# Side-chain changes in a minibinder against a Thermosyntropha phosphoesterase

The target is a phosphoesterase from Thermosyntropha, possibly a single domain of it: MEKDLKYKKIAVLGDTHHNTERLVSALKGQGVEYFLFTGDYYDDAVRLSRELKVGFTGVLGNCDLLSGQTGASLEECINIYGKKVYLLHGHQYRVKEGLNLLYYRALEVEADVVIFGHTHIPFCDRIDDVFFLNPGSPSKPRKGNKGTYMVIDGERERFNVRLFEL

Starting minibinder: MLKVKGIEIPEELGPNAKVFELEKQGKTRIYIDAEMDGKDRAEKEREARRIERELQERFSKVDPNIRVRIRLV

Folding the sequences together gives this model.
Amino acid sequence: MEKDLKYKKIAVLGDTHHNTERLVSALKGQGVEYFLFTGDYYDDAVRLSRELKVGFTGVLGNCDLLSGQTGASLEECINIYGKKVYLLHGHQYRVKEGLNLLYYRALEVEADVVIFGHTHIPFCDRIDDVFFLNPGSPSKPRKGNKGTYMVIDGERERFNVRLFEL
Amino acid sequence: MLKVKGIEIPEELGPNAKVFELEKQGKTRIYIDAEMDGKDRAEKEREARRIERELQERFSKVDPNIRVRIRLV
């Protein structure tokens, strides 16, 4: 049985790499009730959860594995507003080189939405029948770009995603 | 009744129509997955394109940076 989230406003974040100060300020202003975390570093999600006093669903990233973190799964499937959401870091499917492998995985798990990280590049688009979301990095964006995160809101038949810059 | 940006989504798109909204850099894309009744796929496509044009005109009055796309599922 997959988790089924009922929150009205859910943040999407990841690739925080031990720097969450600007995120805390931004997320308090958004009024989020929960967040999804794509990894690197899972301990940042634990700290954010405590500071914001909200729960989260998070996965481990490649840097988490290298540091010996074992306290979470590598992937999660959850239901949000009637959509099947597949959450992972993305290193497993070489997302820095393209989305082909991840797309086939999304079909295997029958995902409506894939949420991934790893690239530090925000991505928000539909590829055939699947929506792909990457919040980017709030603290370590690629050169010349601002830090980013996302907020999901909606209801049973409506799924809205907004990308925010820090 | 399903509304997006204050605009009702026509019931001709089916009772199970689902909406995804993606907002980025001042642009909004609205994807509507419609489960339309009817016997002929080509006829449903023509009707979906007609509704899409009507919705696009209405959304453009709200914000010219909105694009809507209907897909038959």

All structures and binding outcomes described here were computed rather than measured.

Round 1. Lys24→Glu and Arg29→Lys, made together in the starting binder, left predicted affinity about level. Lys24 had rested against the target's Leu163, and Arg29 had formed a salt bridge with its Asp125. The variant could not be placed reliably on the target, so the fate of those contacts was unknown. The starting design remained the parent.

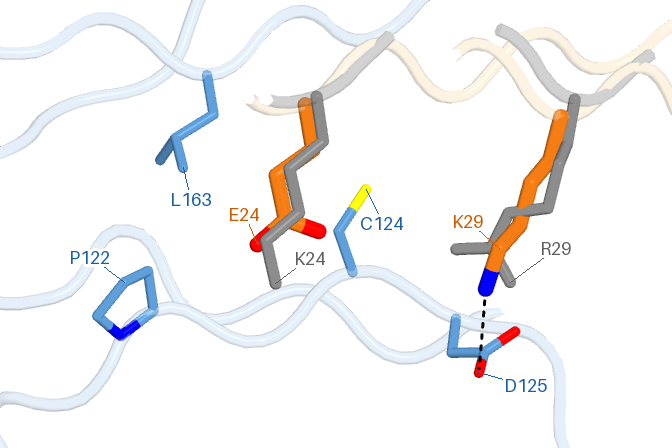
Lys24→Glu and Arg29→Lys near target Pro122, Cys124, Asp125 and Leu163, with old side chains gray, new ones orange and target residues blue. Throughout, dashed lines are the polar contacts of just the one model drawn; a bond that most other predictions lack is treated as absent in the text.

Round 2. Leu22→Phe, in the binder's first strand, brought a predicted loss. The leucine had nestled among target Cys124, Asp125, Phe131 and Val161. No dependable model of the new complex emerged, but a rigid ring may have fitted this space less well than a compact, branched side chain. Leucine was kept.

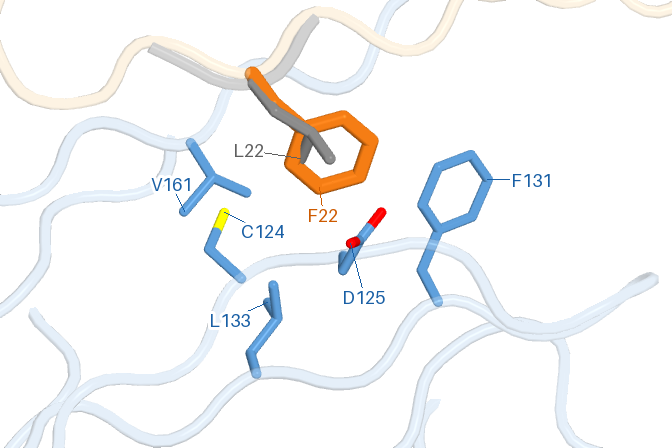
Leu22→Phe overlaid on the parent's pose, with target Cys124, Asp125, Phe131, Leu133 and Val161.

Round 3. With Lys18→Phe, also in the first strand, computed binding went up sharply. The lysine had only grazed target Lys83 and Glu157, whereas phenylalanine lay against Tyr81, Lys83, Glu157, Arg158 and Phe159. Binder Asp33 also gained a salt bridge to Lys83. Charged residues have nonpolar stems, and the ring probably profited from covering these along with the target's aromatics, while removing a positive charge near Lys83. This variant became the parent.

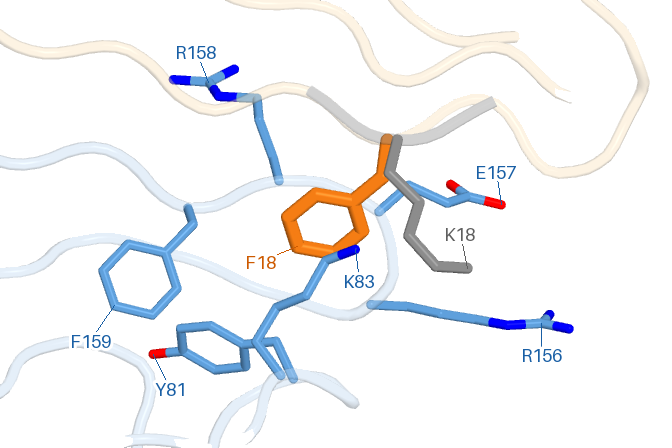
Lys18→Phe with target Tyr81, Lys83, Arg156, Glu157, Arg158 and Phe159.

Round 4. Leu22→Phe, now in the Phe18 parent, caused a large predicted loss. The ring touched target Cys124 and Leu163, giving up leucine's contacts with Asp125, Phe131 and Val161, and the binder shifted. Binder Phe18 and Phe20 found new partners, but Phe18 left target Tyr81 and Glu157, and binder Val19 lost its backbone hydrogen bond to Glu157. A poor fit at one position seemed to have disturbed the strand several residues away. The change was dropped.

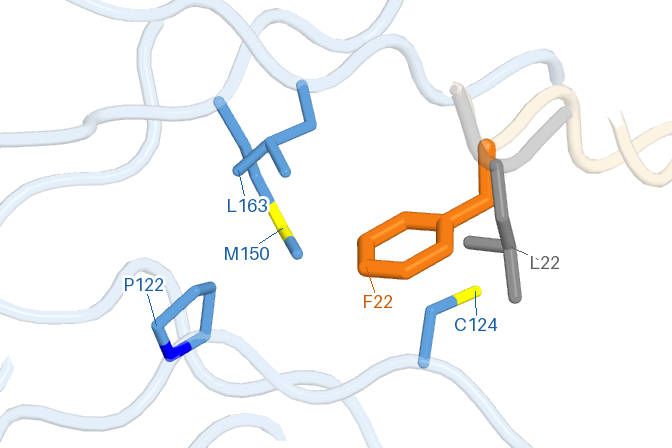
Leu22→Phe with the parent overlaid on the new pose, showing target Pro122, Cys124, Met150 and Leu163.

Round 5. Predicted affinity decreased steeply with Glu21→Arg, and the change was discarded. This first-strand glutamate had made a salt bridge with target Arg158 and a hydrogen bond with Asn160, while its backbone paired with Phe159 and Val161. The variant's placement was uncertain, but putting a positive charge beside Arg158 plausibly turned attraction into repulsion.

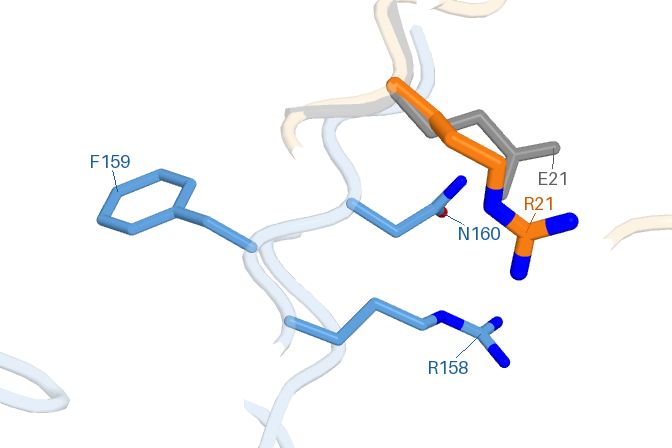
Glu21→Arg overlaid on the parent's pose, with target Arg158, Phe159 and Asn160.

Round 6. The Phe20→Leu variant badly underperformed the parent in silico. From the middle of the first strand, phenylalanine had covered target Lys83, Val113, Phe131 and Phe159. Leucine is also hydrophobic, but it may have been too small to fill this broad, partly aromatic patch, although no trustworthy pose was available to check. Phe20 stayed.

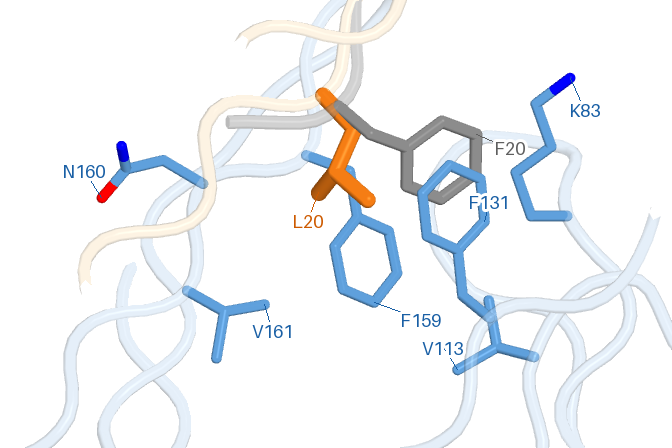
Phe20→Leu overlaid on the parent's pose, with target Lys83, Val113, Phe131, Phe159, Asn160 and Val161.

Round 7. Glu23→Gly produced a large predicted loss and was set aside. The glutamate had hydrogen-bonded to target Asn160 and leaned on Arg162, with its backbone bonded to Val161 and Leu163. The modelled complex was too uncertain to interpret. Glycine removes the side chain and is a poor strand former, so it may have weakened both kinds of contact.

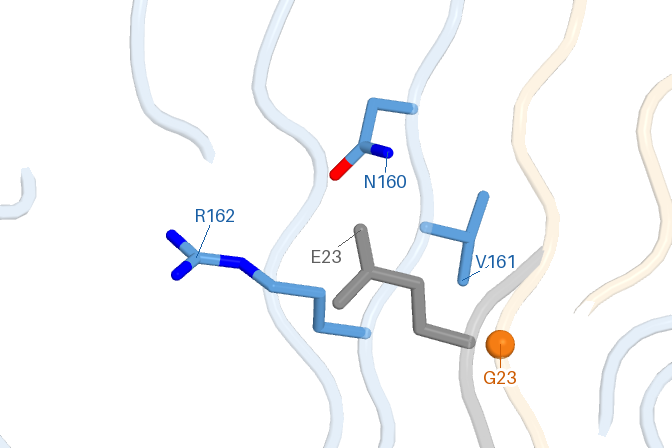
Glu23→Gly overlaid on the parent's pose, with target Asn160, Val161 and Arg162.

Round 8. Computed binding went down with Leu22→Met. The binder adopted a different pose, in which methionine reached target Cys124 and Leu163 but no longer Asp125, Phe131 or Val161. Since both a flexible chain and a rigid ring had fared worse here, the site appeared to select for leucine's shape as well as its hydrophobicity. The parent was unchanged.

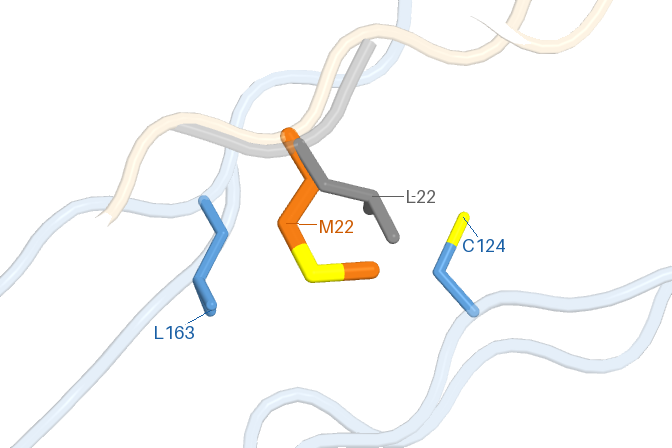
Leu22→Met with the parent overlaid on the new pose, showing target Cys124 and Leu163.

Round 9. Phe20→Trp together with Arg29→Lys gave a predicted gain. Tryptophan met the same target residues as before, Lys83, Val113, Phe131 and Phe159, perhaps covering them more fully. On the second strand, Arg29 had held no stable contact in this parent, whereas lysine lay against target Asp125 and formed a salt bridge with it. Binder Phe18 traded target Tyr81 for Arg156, binder Lys24 gained a hydrogen bond to the backbone of target Pro122, and binder Asp33 lost its bridge to Lys83. Neither change was tested alone, so the credit could not be divided. Both were carried into the new parent.

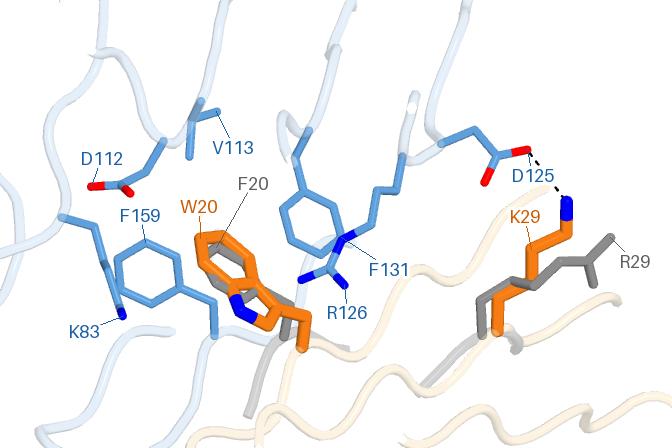
Phe20→Trp and Arg29→Lys with target Lys83, Asp112, Val113, Asp125, Arg126, Phe131 and Phe159.

Round 10. Gln25→Pro lowered predicted affinity greatly. This loop residue, just past the first strand, had only brushed target Leu163 and Glu165, so its contacts did not explain the result, and the variant had no convincing pose. Proline restricts the backbone and lacks an amide hydrogen, which may have distorted the end of the strand. Glutamine was retained.

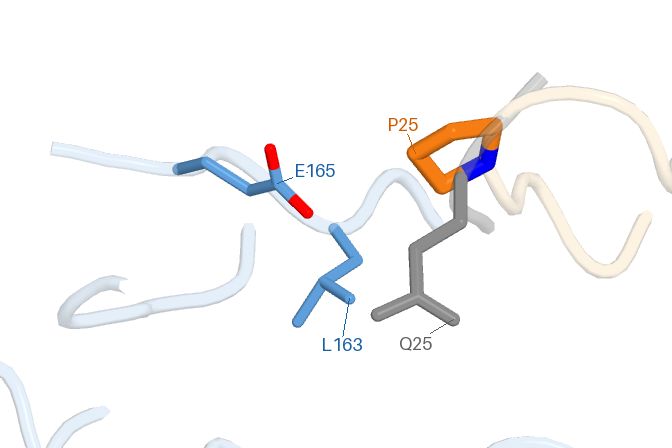
Gln25→Pro overlaid on the parent's pose, with target Leu163 and Glu165.

Round 11. A large predicted loss followed Leu2→Phe, in the binder's N-terminal loop. Leucine had touched target Glu157, while the ring lay against Arg158 and Phe159. Farther away, binder Leu22 lost contact with target Cys124, Lys24 lost its hydrogen bond to Pro122, and Lys29 no longer packed against Asp125. Accommodating the ring may have loosened the opposite end of the interface. The change was not kept.

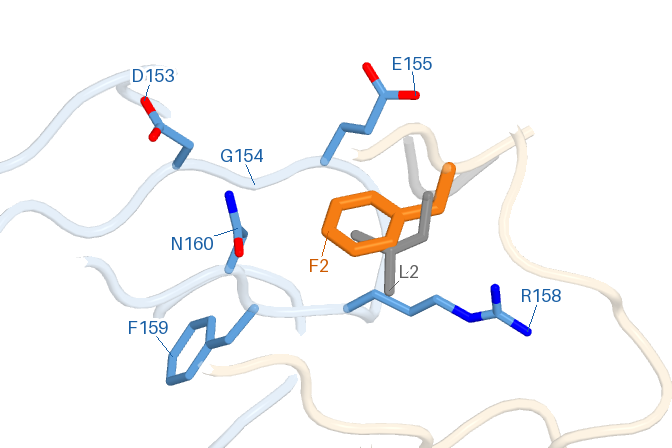
Leu2→Phe with the parent overlaid on the new pose, showing target Asp153, Gly154, Glu155, Arg158, Phe159 and Asn160.

Round 12. Combining Glu21→Asp with Tyr31→Ser sent computed binding far down. Glu21 had packed against and hydrogen-bonded to target Asn160, while Tyr31, on the second strand, had hydrogen-bonded to target Asp125 and covered Arg126 and Phe131. The shorter side chains may have fallen short of these partners, but the pose was unresolved and either change could have been responsible. Both were dropped.

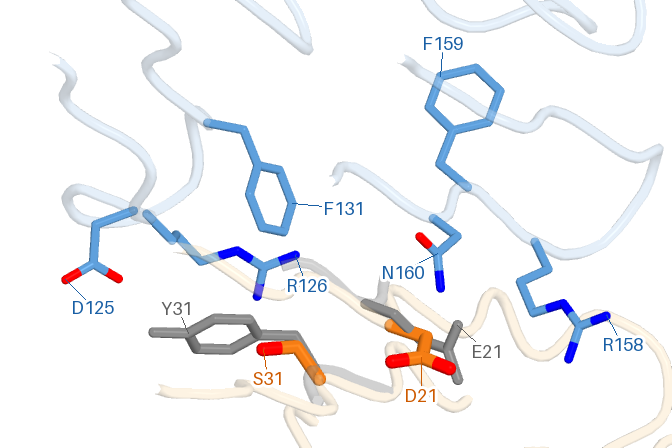
Glu21→Asp and Tyr31→Ser overlaid on the parent's pose, with target Asp125, Arg126, Phe131, Arg158, Phe159 and Asn160.

Round 13. Lys3→Arg plus Val4→Trp, both in the N-terminal loop, underperformed in silico by a wide margin. Lys3 had made a backbone hydrogen bond to target Arg158, which Val4 scarcely reached. The added bulk might have displaced the loop, though without a reliable model or separate tests this remained a guess. The parent stood.

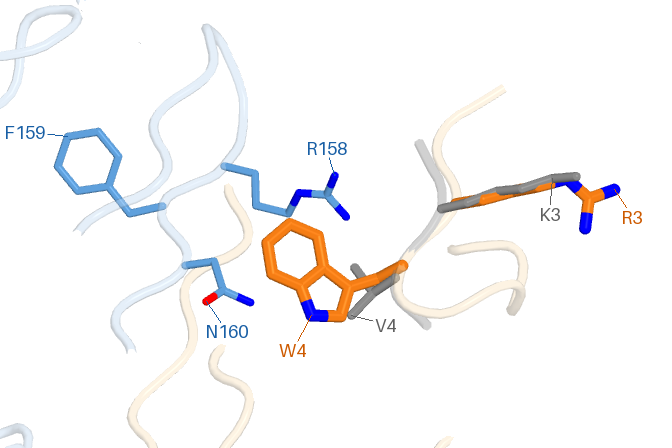
Lys3→Arg and Val4→Trp overlaid on the parent's pose, with target Arg158, Phe159 and Asn160.

Round 14. Asp33→Glu, on the second strand, made no appreciable difference to predicted affinity. Aspartate had formed a salt bridge with target Arg126, and the longer glutamate formed one with Lys83 instead. Exchanging one positive partner for another seemed to be an even trade, and Asp33 stayed.

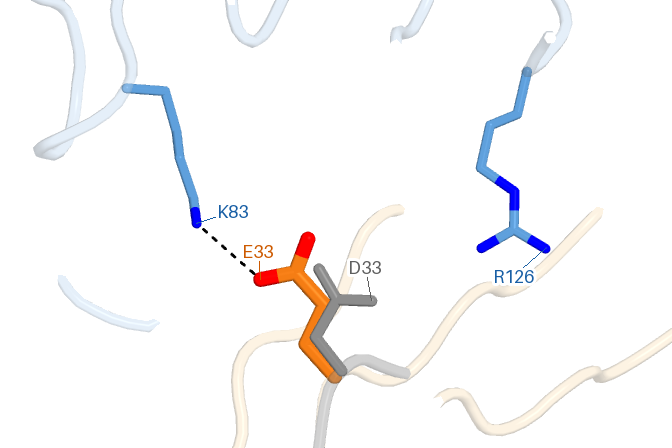
Asp33→Glu with target Lys83 and Arg126.

Round 15. Lys24→Met delivered a large predicted gain. At the end of the first strand, lysine had touched target Leu163 and hydrogen-bonded to the backbone of Pro122. Methionine gave up that bond but settled against Pro122, Phe123, Cys124 and Leu163, a nonpolar patch that probably suited an uncharged, flexible side chain. The gain came even though binder Glu21 lost its hydrogen bond to target Asn160 and binder Asp33 its salt bridge to Arg126. This variant became the parent.

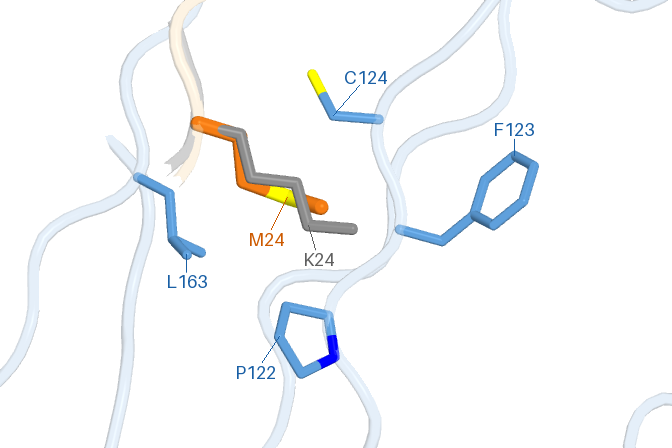
Lys24→Met with target Pro122, Phe123, Cys124 and Leu163.

Round 16. Predicted affinity decreased when Phe18→Arg was paired with Tyr31→Phe. Arg18 hydrogen-bonded to the backbone of target Arg156, but it no longer packed against Lys83, Arg158 or Phe159, and its charge sat near those of Lys83 and Arg156. Phe31 still covered target Arg126 and Phe131 but lacked the hydroxyl that had bonded to Asp125. Either change could have outweighed a regained salt bridge between binder Glu21 and target Arg158. Neither was carried forward.

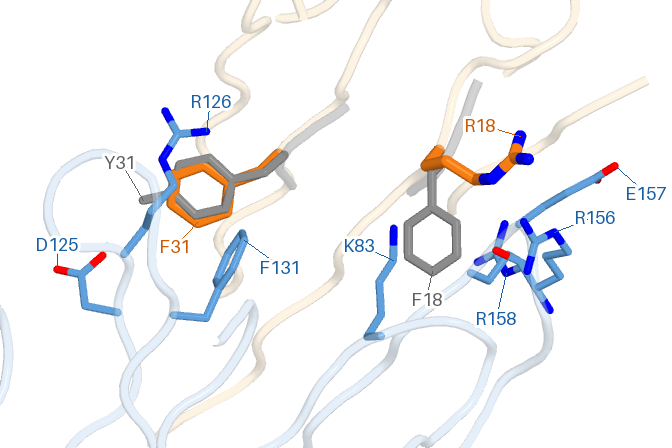
Phe18→Arg and Tyr31→Phe with target Lys83, Asp125, Arg126, Phe131, Arg156, Glu157 and Arg158.

Round 17. Val4→Tyr with Glu23→Tyr resulted in a predicted loss. Tyr4 found no lasting partner, where valine had at least skimmed target Arg158. Tyr23 preserved the backbone bonds to target Val161 and Leu163 and still lay against Arg162, but it could not make the salt bridge that glutamate had formed with that arginine in this parent. The missing charge pair was a plausible cause, though the loop change may also have contributed. Both were left out.

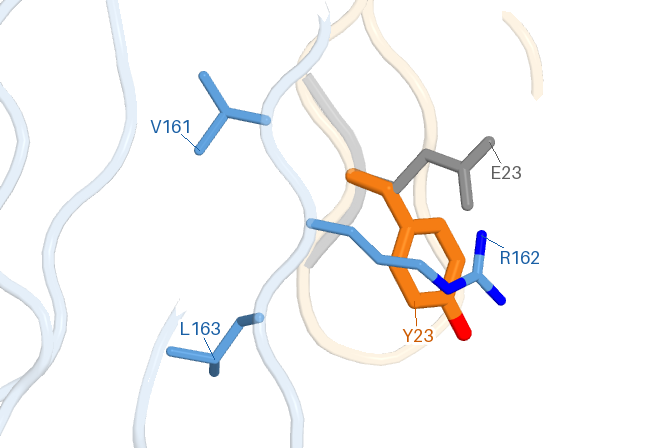
Glu23→Tyr with target Val161, Arg162 and Leu163.

Round 18. The variant with Phe18→Tyr and Glu23→Asp underperformed the parent in silico. Tyr18 added a hydrogen bond to the backbone of target Tyr81 and lost contact with Arg156, while Asp23 kept glutamate's interactions, including the bridge to Arg162. Binder Met24 reached target Met150 and binder Asp33 regained Arg126, but binder Leu22 and Lys29 stopped packing against Asp125. These mixed shifts offered no clear explanation, and the parent was kept.

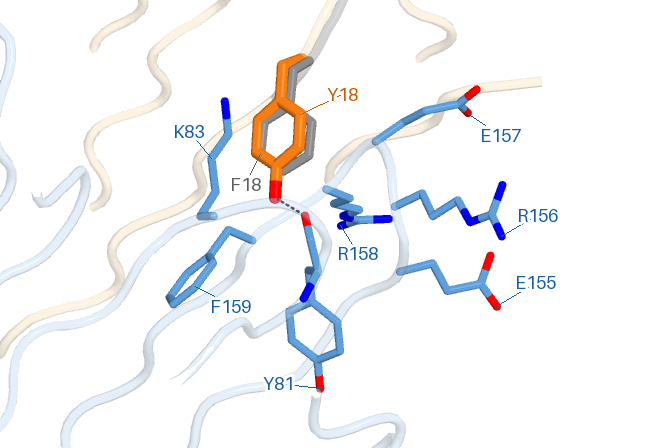
Phe18→Tyr with target Tyr81, Lys83, Glu155, Arg156, Glu157, Arg158 and Phe159.

The best design overall came from round 15 and carried Lys18→Phe, Phe20→Trp, Lys24→Met and Arg29→Lys. It far outperformed the starting binder in silico, and its interface was modelled with confidence.

Final sequence: MLKVKGIEIPEELGPNAFVWELEMQGKTKIYIDAEMDGKDRAEKEREARRIERELQERFSKVDPNIRVRIRLV

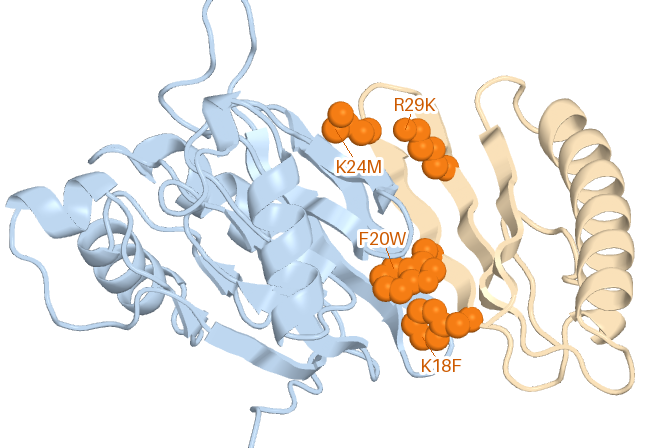
The whole final complex, with the target pale blue, the binder pale orange and the side chains that differ from the start as orange spheres.

For this target, the predictions favor a binder strand that pairs, through the backbones of Val19, Glu21 and Glu23, with target Glu157, Phe159, Val161 and Leu163. The alternating side chains should be hydrophobic and matched to their sites. Phenylalanine suits position 18, beside target Lys83 and Phe159. Position 20 favors a large aromatic over target Val113, Phe131 and Phe159, with tryptophan supported only in combination with Lys29. Leucine fits best at 22, between target Cys124 and Val161, and methionine at 24 covers the patch formed by target Pro122, Phe123, Cys124 and Leu163.

Around this core, the predictions favor glutamates at binder positions 21 and 23, near target Arg158 and Arg162. On the second strand, Lys29 and Tyr31 engage target Asp125, with the tyrosine ring also covering Arg126 and Phe131, while position 33 accepts either acid. Changes to avoid, on the computed evidence, are arginine at 21, a smaller aliphatic residue at 20, phenylalanine or methionine at 22, glycine at 23 and proline at 25. Positive charge at 18 and extra bulk in the N-terminal loop also look unfavorable, although some of that evidence came from paired changes. The largest predicted gains came from replacing a lysine at either end of the pairing strand with a nonpolar side chain that reached more of the target.